# Design review: an antibody Fv against a Bacillota CPCC domain protein

The starting design was an antibody Fv positioned across a helix, strands and loops of a cysteine-rich CPCC domain-containing protein from Bacillota. All structures and binding outcomes here were predicted, and none was measured.

Target sequence: MGYRCLCCGYLTLPVPDREAIGYICPVCFWENDVFLKKYTHKSACNRSLTLQEGEKNFIKFGACQERLVQYVREPKEEEIPPYYS

Starting design: VH: DVQLQESGPSLVKPSQTLSLTCSVTGDTRDIGIWSWIRKFPGNRLEYMGYVSQSGYTFYNPSLKSRISITRDTSKNQYYLDLNSVTTEDTATYYCANGNLVYWGQGTLVTVSA VL: DIVLTQSPATLSVTPGNSVSLSCRASQSIDEYLHWYQQKSHESPRLLIKYANELQSGIPSRFSGSGSGTDFTLSINSVETEDFGMYFCQQSDTELLTFGGGTKLEIK

Computed backbone of the complex, before any changes:
């Protein structure tokens, strides 16, 4: 069982998010940014998107950035949190 | 578990480029970024910077014009290049993972004419 | 740069006694303070993360406390294998910085 990606919510992180420096979620392609202090602060490693914008983009396009849609994959069964179904 | 090992020359002349390789073995699945840290004589530690999977880099501002950190994902290797070295760059150089839990053994690099 | 000031520079202790090591940050870093041990000819070893969380595999005689600017590493009943250098390190900013270290030596 993995840990929650802050952008898409699936359990894709190998360690807790505050320890997963620079890990790229395979489901939404958000690069985990441990130095991001607030939901509305821009993340330099994610082309200055905020978590809020990444989350909205994932809902709309299936990736944290539209240009990355072709690289993502569906979450595996074990990556889906129990409360999502 | 993950194992890291630094390699490269132990002696570099002033004004040359210091080039080191970090080789990563063991369970290398998808843990983020890899950092370089150095320890000067007298036990002072300095964080040098990192490179992420997407190619984003952060460099210590004191080194920014001289440092380059790159990676070769097909080889599980990370590289440090430090240009225009002086004797003040003599240190033990470490590679480490992003949360600094896994460290290499360290390699002493001496800068001397 | 966030400066971390460790004190004392050297701490002499008889095995079996308890000690506390201090780390003070030049600005608030909340709980983003970590402690490392480094013995001669070895790489740093993470002991405590996020001020007070014991790293897996580290003996429970090690503990950490503090937040903001003032942090303490405590070692209950020091054992002979505990002698060496101790460093604090902050991760509140991308420019990670380390303290100057405390040498723990046998009295």
């Amino acid at each position: 069982m993995g840990y929650r990606c802050l952008c898409c919510g699936y359990l894709t992180l190998p360690v807790p998010d505050r320890e997963a420096i620079g890990y790229i979620c395979p489901v939404c392609f958000w690069e985990n940014d441990v130095f991001l202090k607030k939901y509305t602060h821009k993340s330099a490693c994610n082309r200055s998107l905020t978590l809020q914008e990444g989350e909205k983009n994932f809902i709309k396009f299936g990736a944290c950035q539209e240009r990355l849609v072709q690289y993502v994959r569906e979450p595996k069964e074990e990556e889906i949190p129990p409360y999502y179904s | 578990d993950v194992q890291l090992q630094e390699s490269g020359p132990s002696l570099v002349k002033p004004s040359q480029t210091l080039s080191l390789t970090c080789s990563v073995t063991g369970d290398t699945r998808d843990i983020g970024i890899w950092s370089w840290i150095r320890k000067f004589p007298g036990n002072r530690l300095e964080y040098m910077g990192y490179v992420s999977q997407s190619g984003y880099t952060f460099y210590n501002p004191s080194l920014k014009s001289r440092i380059s950190i790159t990676r070769d994902t097909s080889k599980n290797q990370y590289y440090l290049d430090l240009n225009s070295v002086t004797t003040e760059d003599t240190a033990t150089y470490y590679c480490a993972n992003g949360n600094l839990v896994y460290w290499g053994q360290g390699t002493l690099v001496t800068v001397s004419a | 740069d966030i400066v971390l000031t460790q004190s004392p520079a050297t701490l002499s202790v008889t095995p079996g006694n308890s000690v506390s090591l201090s780390c003070r940050a030049s600005q608030s870093i909340d709980e983003y303070l970590h402690w490392y041990q480094q013995k001669s000819h070895e790489s740093p070893r993470l002991l405590i993360k996020y001020a007070n969380e014991l790293q897996s595999g580290i003996p429970s005689r090690f503990s950490g406390s503090g937040s903001g600017t003032d942090f303490t590493l405590s070692i209950n009943s020091v054992e002979t294998e505990d002698f060496g250098m101790y460093f604090c390190q902050q991760s509140d900013t991308e420019l990670l910085t380390f303290g100057g270290g405390t040498k723990l030596e046998i009295k």

Numbering runs sequentially along each chain, and binder residues are marked VH or VL. In CDR-H2, VH S52 and S54 hydrogen-bonded to target E31, while VH Q53 rested on target I24 and VH Y56 on target A44 and C45. VH I33 lay against target I21 and G22, and VH N99 hydrogen-bonded to the backbone of target E19.

VL K49, E53 and D92 formed salt bridges with target E19, R18 and K37, respectively. VL Y50 leaned on target R18 and E19, and VL E94 and L96 met target F35.

## Round 1: VH S54P

VH S54P, in CDR-H2, made predicted affinity far lower. The serine had hydrogen-bonded to target E31, and the variant could not be placed reliably. Proline lacks the hydroxyl and restricts the backbone, either of which may have mattered.

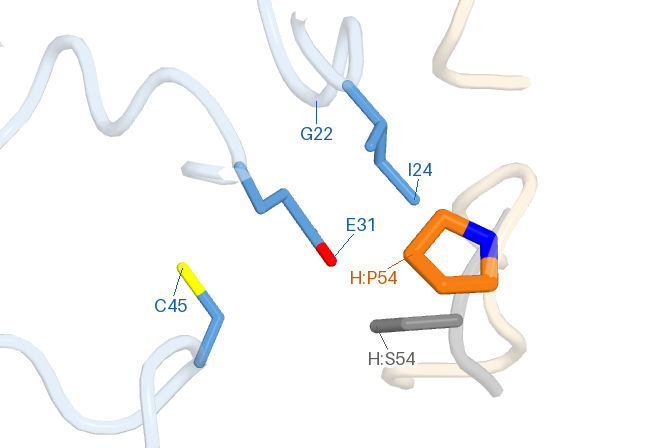
VH S54P overlaid on the earlier pose near target G22, I24, E31 and C45, with the old side chain gray, the new one orange and target residues blue. The close-ups each come from a single predicted structure, whose polar contacts are dashed; only those that persist from model to model count as bonds in the text.

## Round 2: VL D92I

With VL D92I, in CDR-L3, predicted affinity was about the same, and the baseline stood. The salt bridge and backbone hydrogen bond to target K37 gave way to faint contact with target F35 and K37. VH Q53 gained a hydrogen bond to the target G22 backbone, possibly compensating, although VH I33 lost target G22 and VH N99 lost its bond to target E19.

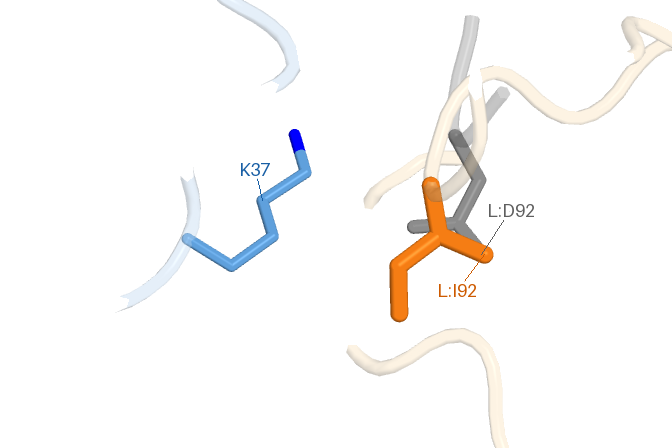
VL D92I beside target K37.

## Round 3: VL E53D

The CDR-L2 substitution VL E53D left predicted affinity essentially unchanged and was not kept. The shorter acid lost the salt bridge to target R18 while staying near the like charge of target E19. The VH N99 hydrogen bond also disappeared, suggesting that neither link was essential.

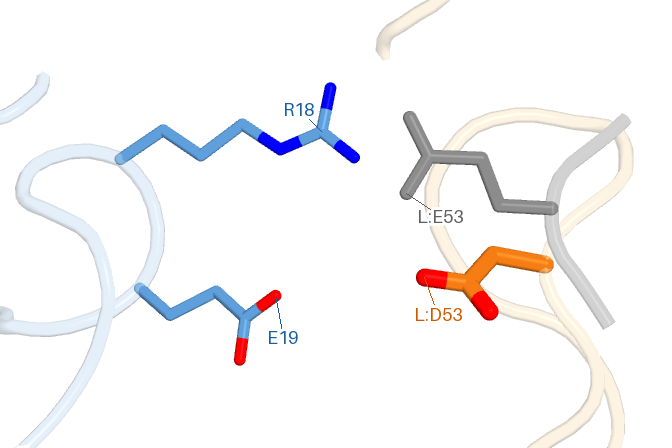
VL E53D with target R18 and E19.

## Round 4: VH N99D

By the model, VH N99D in CDR-H3 was far less likely to bind. Asparagine had hydrogen-bonded to the backbone of target E19, whereas aspartate yielded no dependable pose. Earlier rounds had lost that bond harmlessly, so a new negative charge near target E19 was the likelier cause.

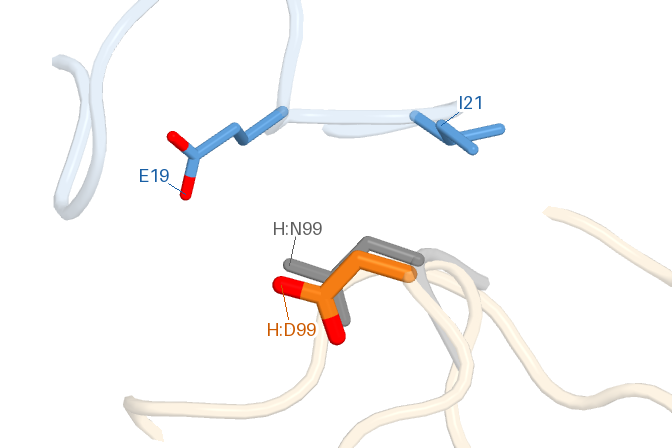
VH N99D superimposed on the earlier pose, with target E19 and I21.

## Round 5: VL E53W

Predicted affinity was lower with VL E53W. Tryptophan gave up the salt bridge to target R18 and only grazed target E19, while VL E31 took over the pairing with target R18. Since aspartate had lost the same bridge without penalty, the bulky ring probably suited this charged patch poorly.

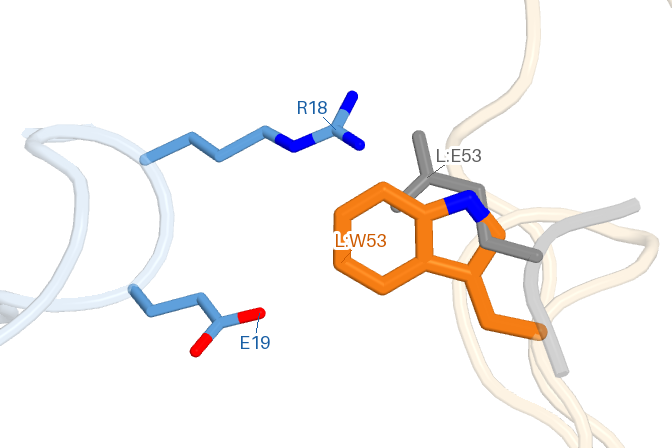
VL E53W next to target R18 and E19.

## Round 6: VH S54L

VH S54L left the Fv far less likely to bind, by the model. Leucine could not supply serine's side-chain hydrogen bond to target E31, and the binding mode became uncertain. Together with the proline result, this suggested a need for a small polar residue here.

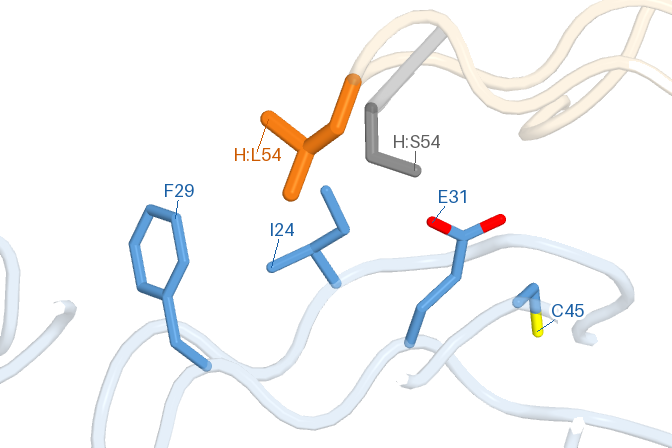
VH S54L among target I24, F29, E31 and C45.

## Round 7: VH N99H

VH N99H made little difference to predicted affinity, so asparagine stayed. Histidine exchanged the hydrogen bond to the target E19 backbone for contact with target I21 and F35, and VH I33 lost target G22. Tolerance of this larger, usually neutral residue supported charge as the explanation for the aspartate result.

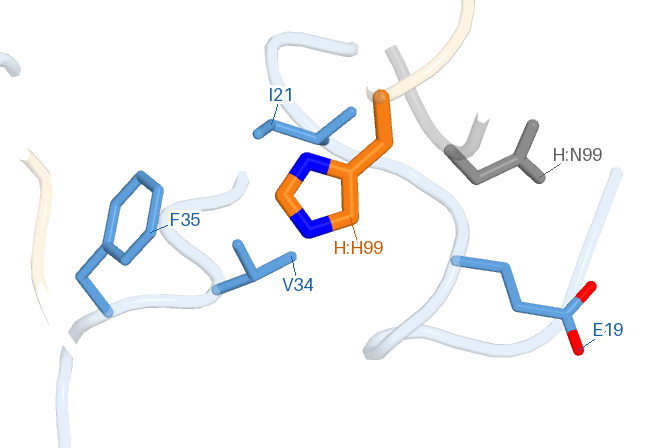
VH N99H with target E19, I21, V34 and F35.

## Round 8: VH G32S

In CDR-H1, VH G32S lowered predicted affinity. Glycine had just brushed target I21, G22 and Y23, and the serine variant had no trustworthy placement. A hydroxyl may have been a poor match for this largely nonpolar surface, though no contacts were available to confirm it.

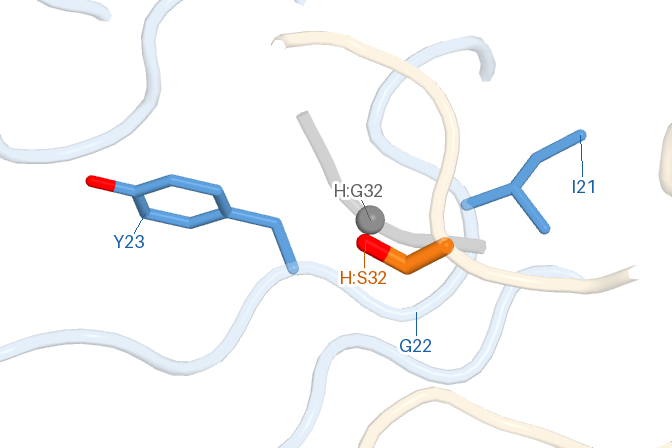
VH G32S near target I21, G22 and Y23.

## Round 9: VL K49Y

The framework substitution VL K49Y gave far lower predicted affinity. Lysine had lain against target E19 and formed a salt bridge with it, but with tyrosine the complex was not confidently modelled. The positive charge was probably valuable where target E19 and VL E53 brought acids close together.

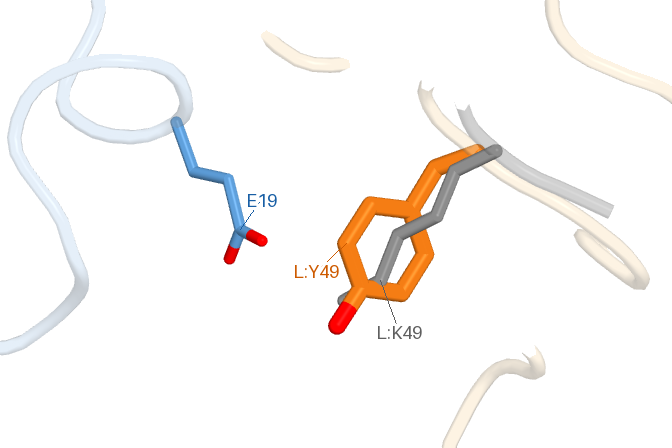
VL K49Y beside target E19.

## Round 10: VH I31A

VH I31A, in CDR-H1, was about as likely to bind as the baseline, by the model, and was not carried forward. Isoleucine had made no consistent target contact, and alanine only skimmed target Y23. A new backbone hydrogen bond from VH S54 to target E31 and contact between VH N99 and target I21 brought no evident benefit.

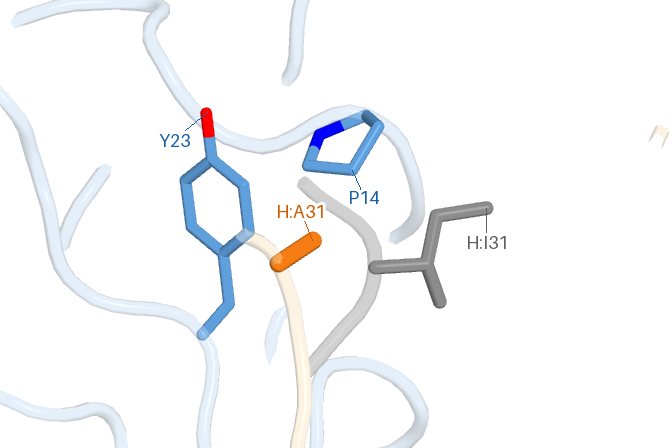
VH I31A with target P14 and Y23.

## Round 11: VH G32F

Predicted affinity was far higher with VH G32F, which became the baseline. Where glycine had scarcely reached the target, phenylalanine lay across target A20, I21, G22 and Y23. VH Q53 gained a hydrogen bond to the target G22 backbone, while target E19 lost both its contact with VL Y50 and its closeness to VL E53. The ring probably buried nonpolar surface that neither glycine nor serine could cover, so the serine penalty was unlikely to reflect a lack of room.

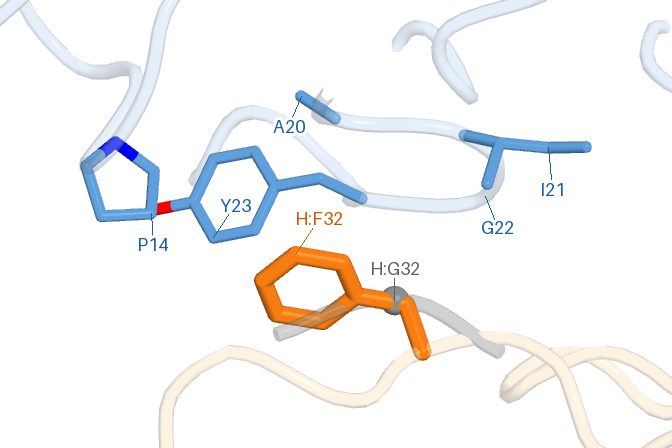
VH G32F with target P14, A20, I21, G22 and Y23.

## Round 12: VL D92Y

Adding VL D92Y left predicted affinity about level with the new baseline, and aspartate was retained. Tyrosine kept the backbone hydrogen bond to target K37 and replaced the salt bridge with packing against that lysine. As with isoleucine, the negative charge appeared dispensable.

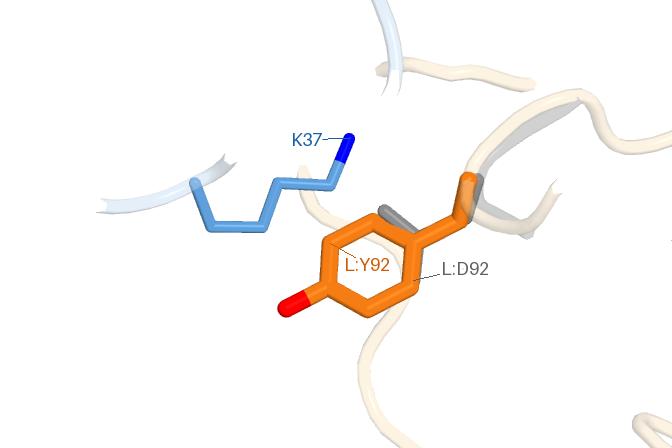
VL D92Y next to target K37.

## Round 13: VH D30L

VH D30L, in CDR-H1, made the Fv more likely to bind, by the model, and joined VH G32F in the baseline. Aspartate had made only glancing contact with target P14 and V15, whereas leucine settled against both. With no other contacts changing, a better hydrophobic match to this loop was the likely reason.

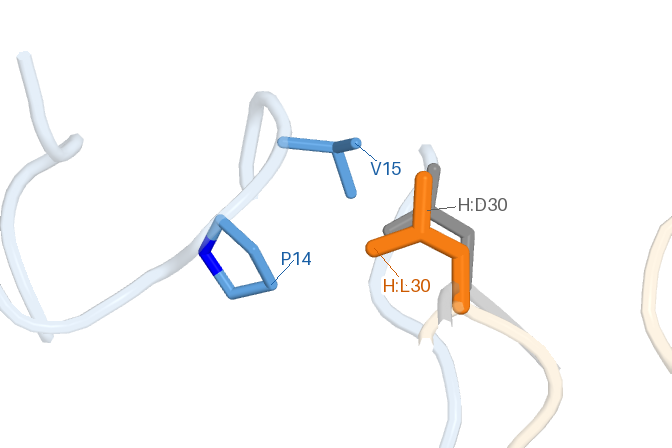
VH D30L beside target P14 and V15.

## Round 14: VH F32G

The reversion VH F32G made predicted affinity far lower, and phenylalanine stayed. Close contact along target A20 to Y23 dwindled to a light touch on target I21, G22 and Y23. VH L30 also lost target P14, suggesting that the ring helped to seat the neighbouring leucine.

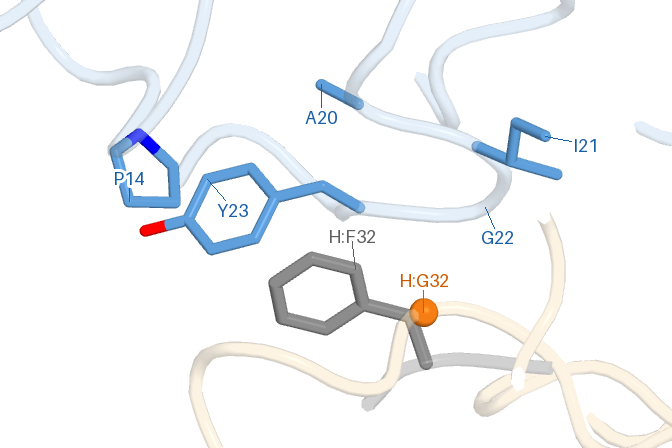
VH F32G with target P14, A20, I21, G22 and Y23.

## Round 15: VH S52Q

With VH S52Q in CDR-H2, the model made binding far less likely. Glutamine rested against target G22 instead of hydrogen-bonding to target E31, and VL L96 lost target F35. Polarity alone was apparently insufficient, perhaps because the longer side chain could not reproduce serine's geometry.

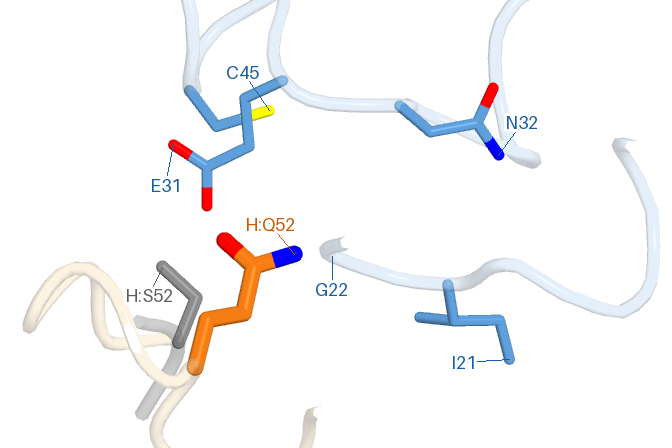
VH S52Q among target I21, G22, E31, N32 and C45.

## Round 16: VH I33V

VH I33V, in CDR-H1, gave higher predicted affinity and entered the baseline. Valine kept the contact with target I21 but not with target G22, and VH F32 lost target A20. These losses did not explain the gain, though a smaller side chain may have eased the loop's fit.

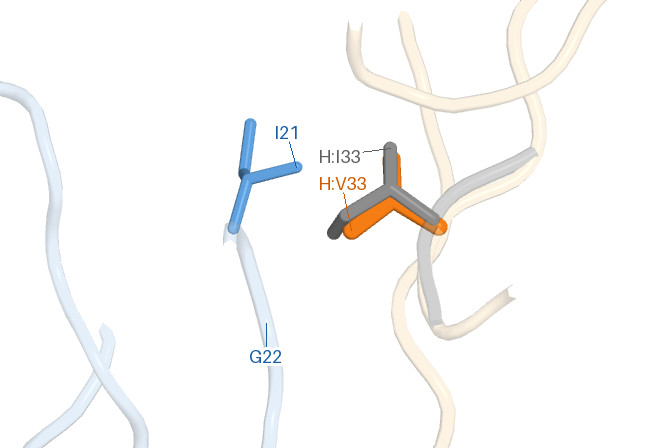
VH I33V near target I21 and G22.

## The final design and what the predictions favored

The best design carried VH D30L, G32F and I33V. Its predicted affinity was far higher than the starting design's, and its interface was confidently modelled.

Final design: VH: DVQLQESGPSLVKPSQTLSLTCSVTGDTRLIFVWSWIRKFPGNRLEYMGYVSQSGYTFYNPSLKSRISITRDTSKNQYYLDLNSVTTEDTATYYCANGNLVYWGQGTLVTVSA VL: DIVLTQSPATLSVTPGNSVSLSCRASQSIDEYLHWYQQKSHESPRLLIKYANELQSGIPSRFSGSGSGTDFTLSINSVETEDFGMYFCQQSDTELLTFGGGTKLEIK

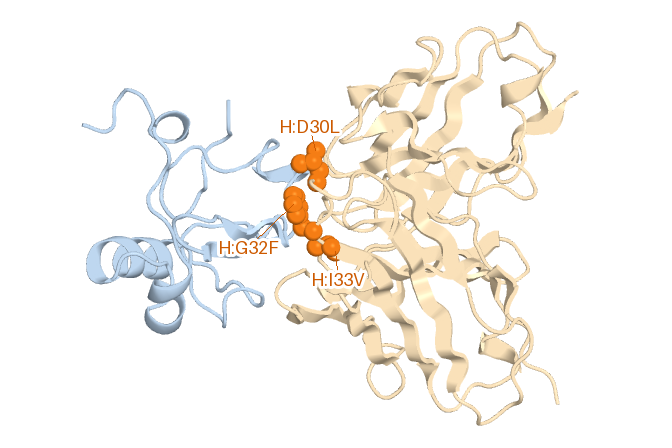
The whole final complex, with the target pale blue, the binder pale orange and the side chains changed by VH D30L, G32F and I33V as orange spheres.

The predictions favored a hydrophobic CDR-H1. An aromatic ring at VH 32, over target G22 and Y23, brought the largest gain, with further gains from leucine at VH 30 against target P14 and V15 and valine at VH 33 against target I21. They also favored keeping the small hydroxyl side chains of VH S52 and S54 at target E31, and the positive charge of VL K49 at target E19.

VH Q53 and Y56 and VL Y50, E94 and L96 stayed in the interface but were never varied, so their preferences remained unknown. VL D92 tolerated isoleucine or tyrosine, VL E53 aspartate, VH I31 alanine and VH N99 histidine, all without clear gain. The predictions argued against proline or leucine at VH 54, glutamine at VH 52, glycine or serine at VH 32 and tryptophan at VL 53. Near target E19, they disfavored both replacing VL K49 with tyrosine and introducing an acid at VH 99.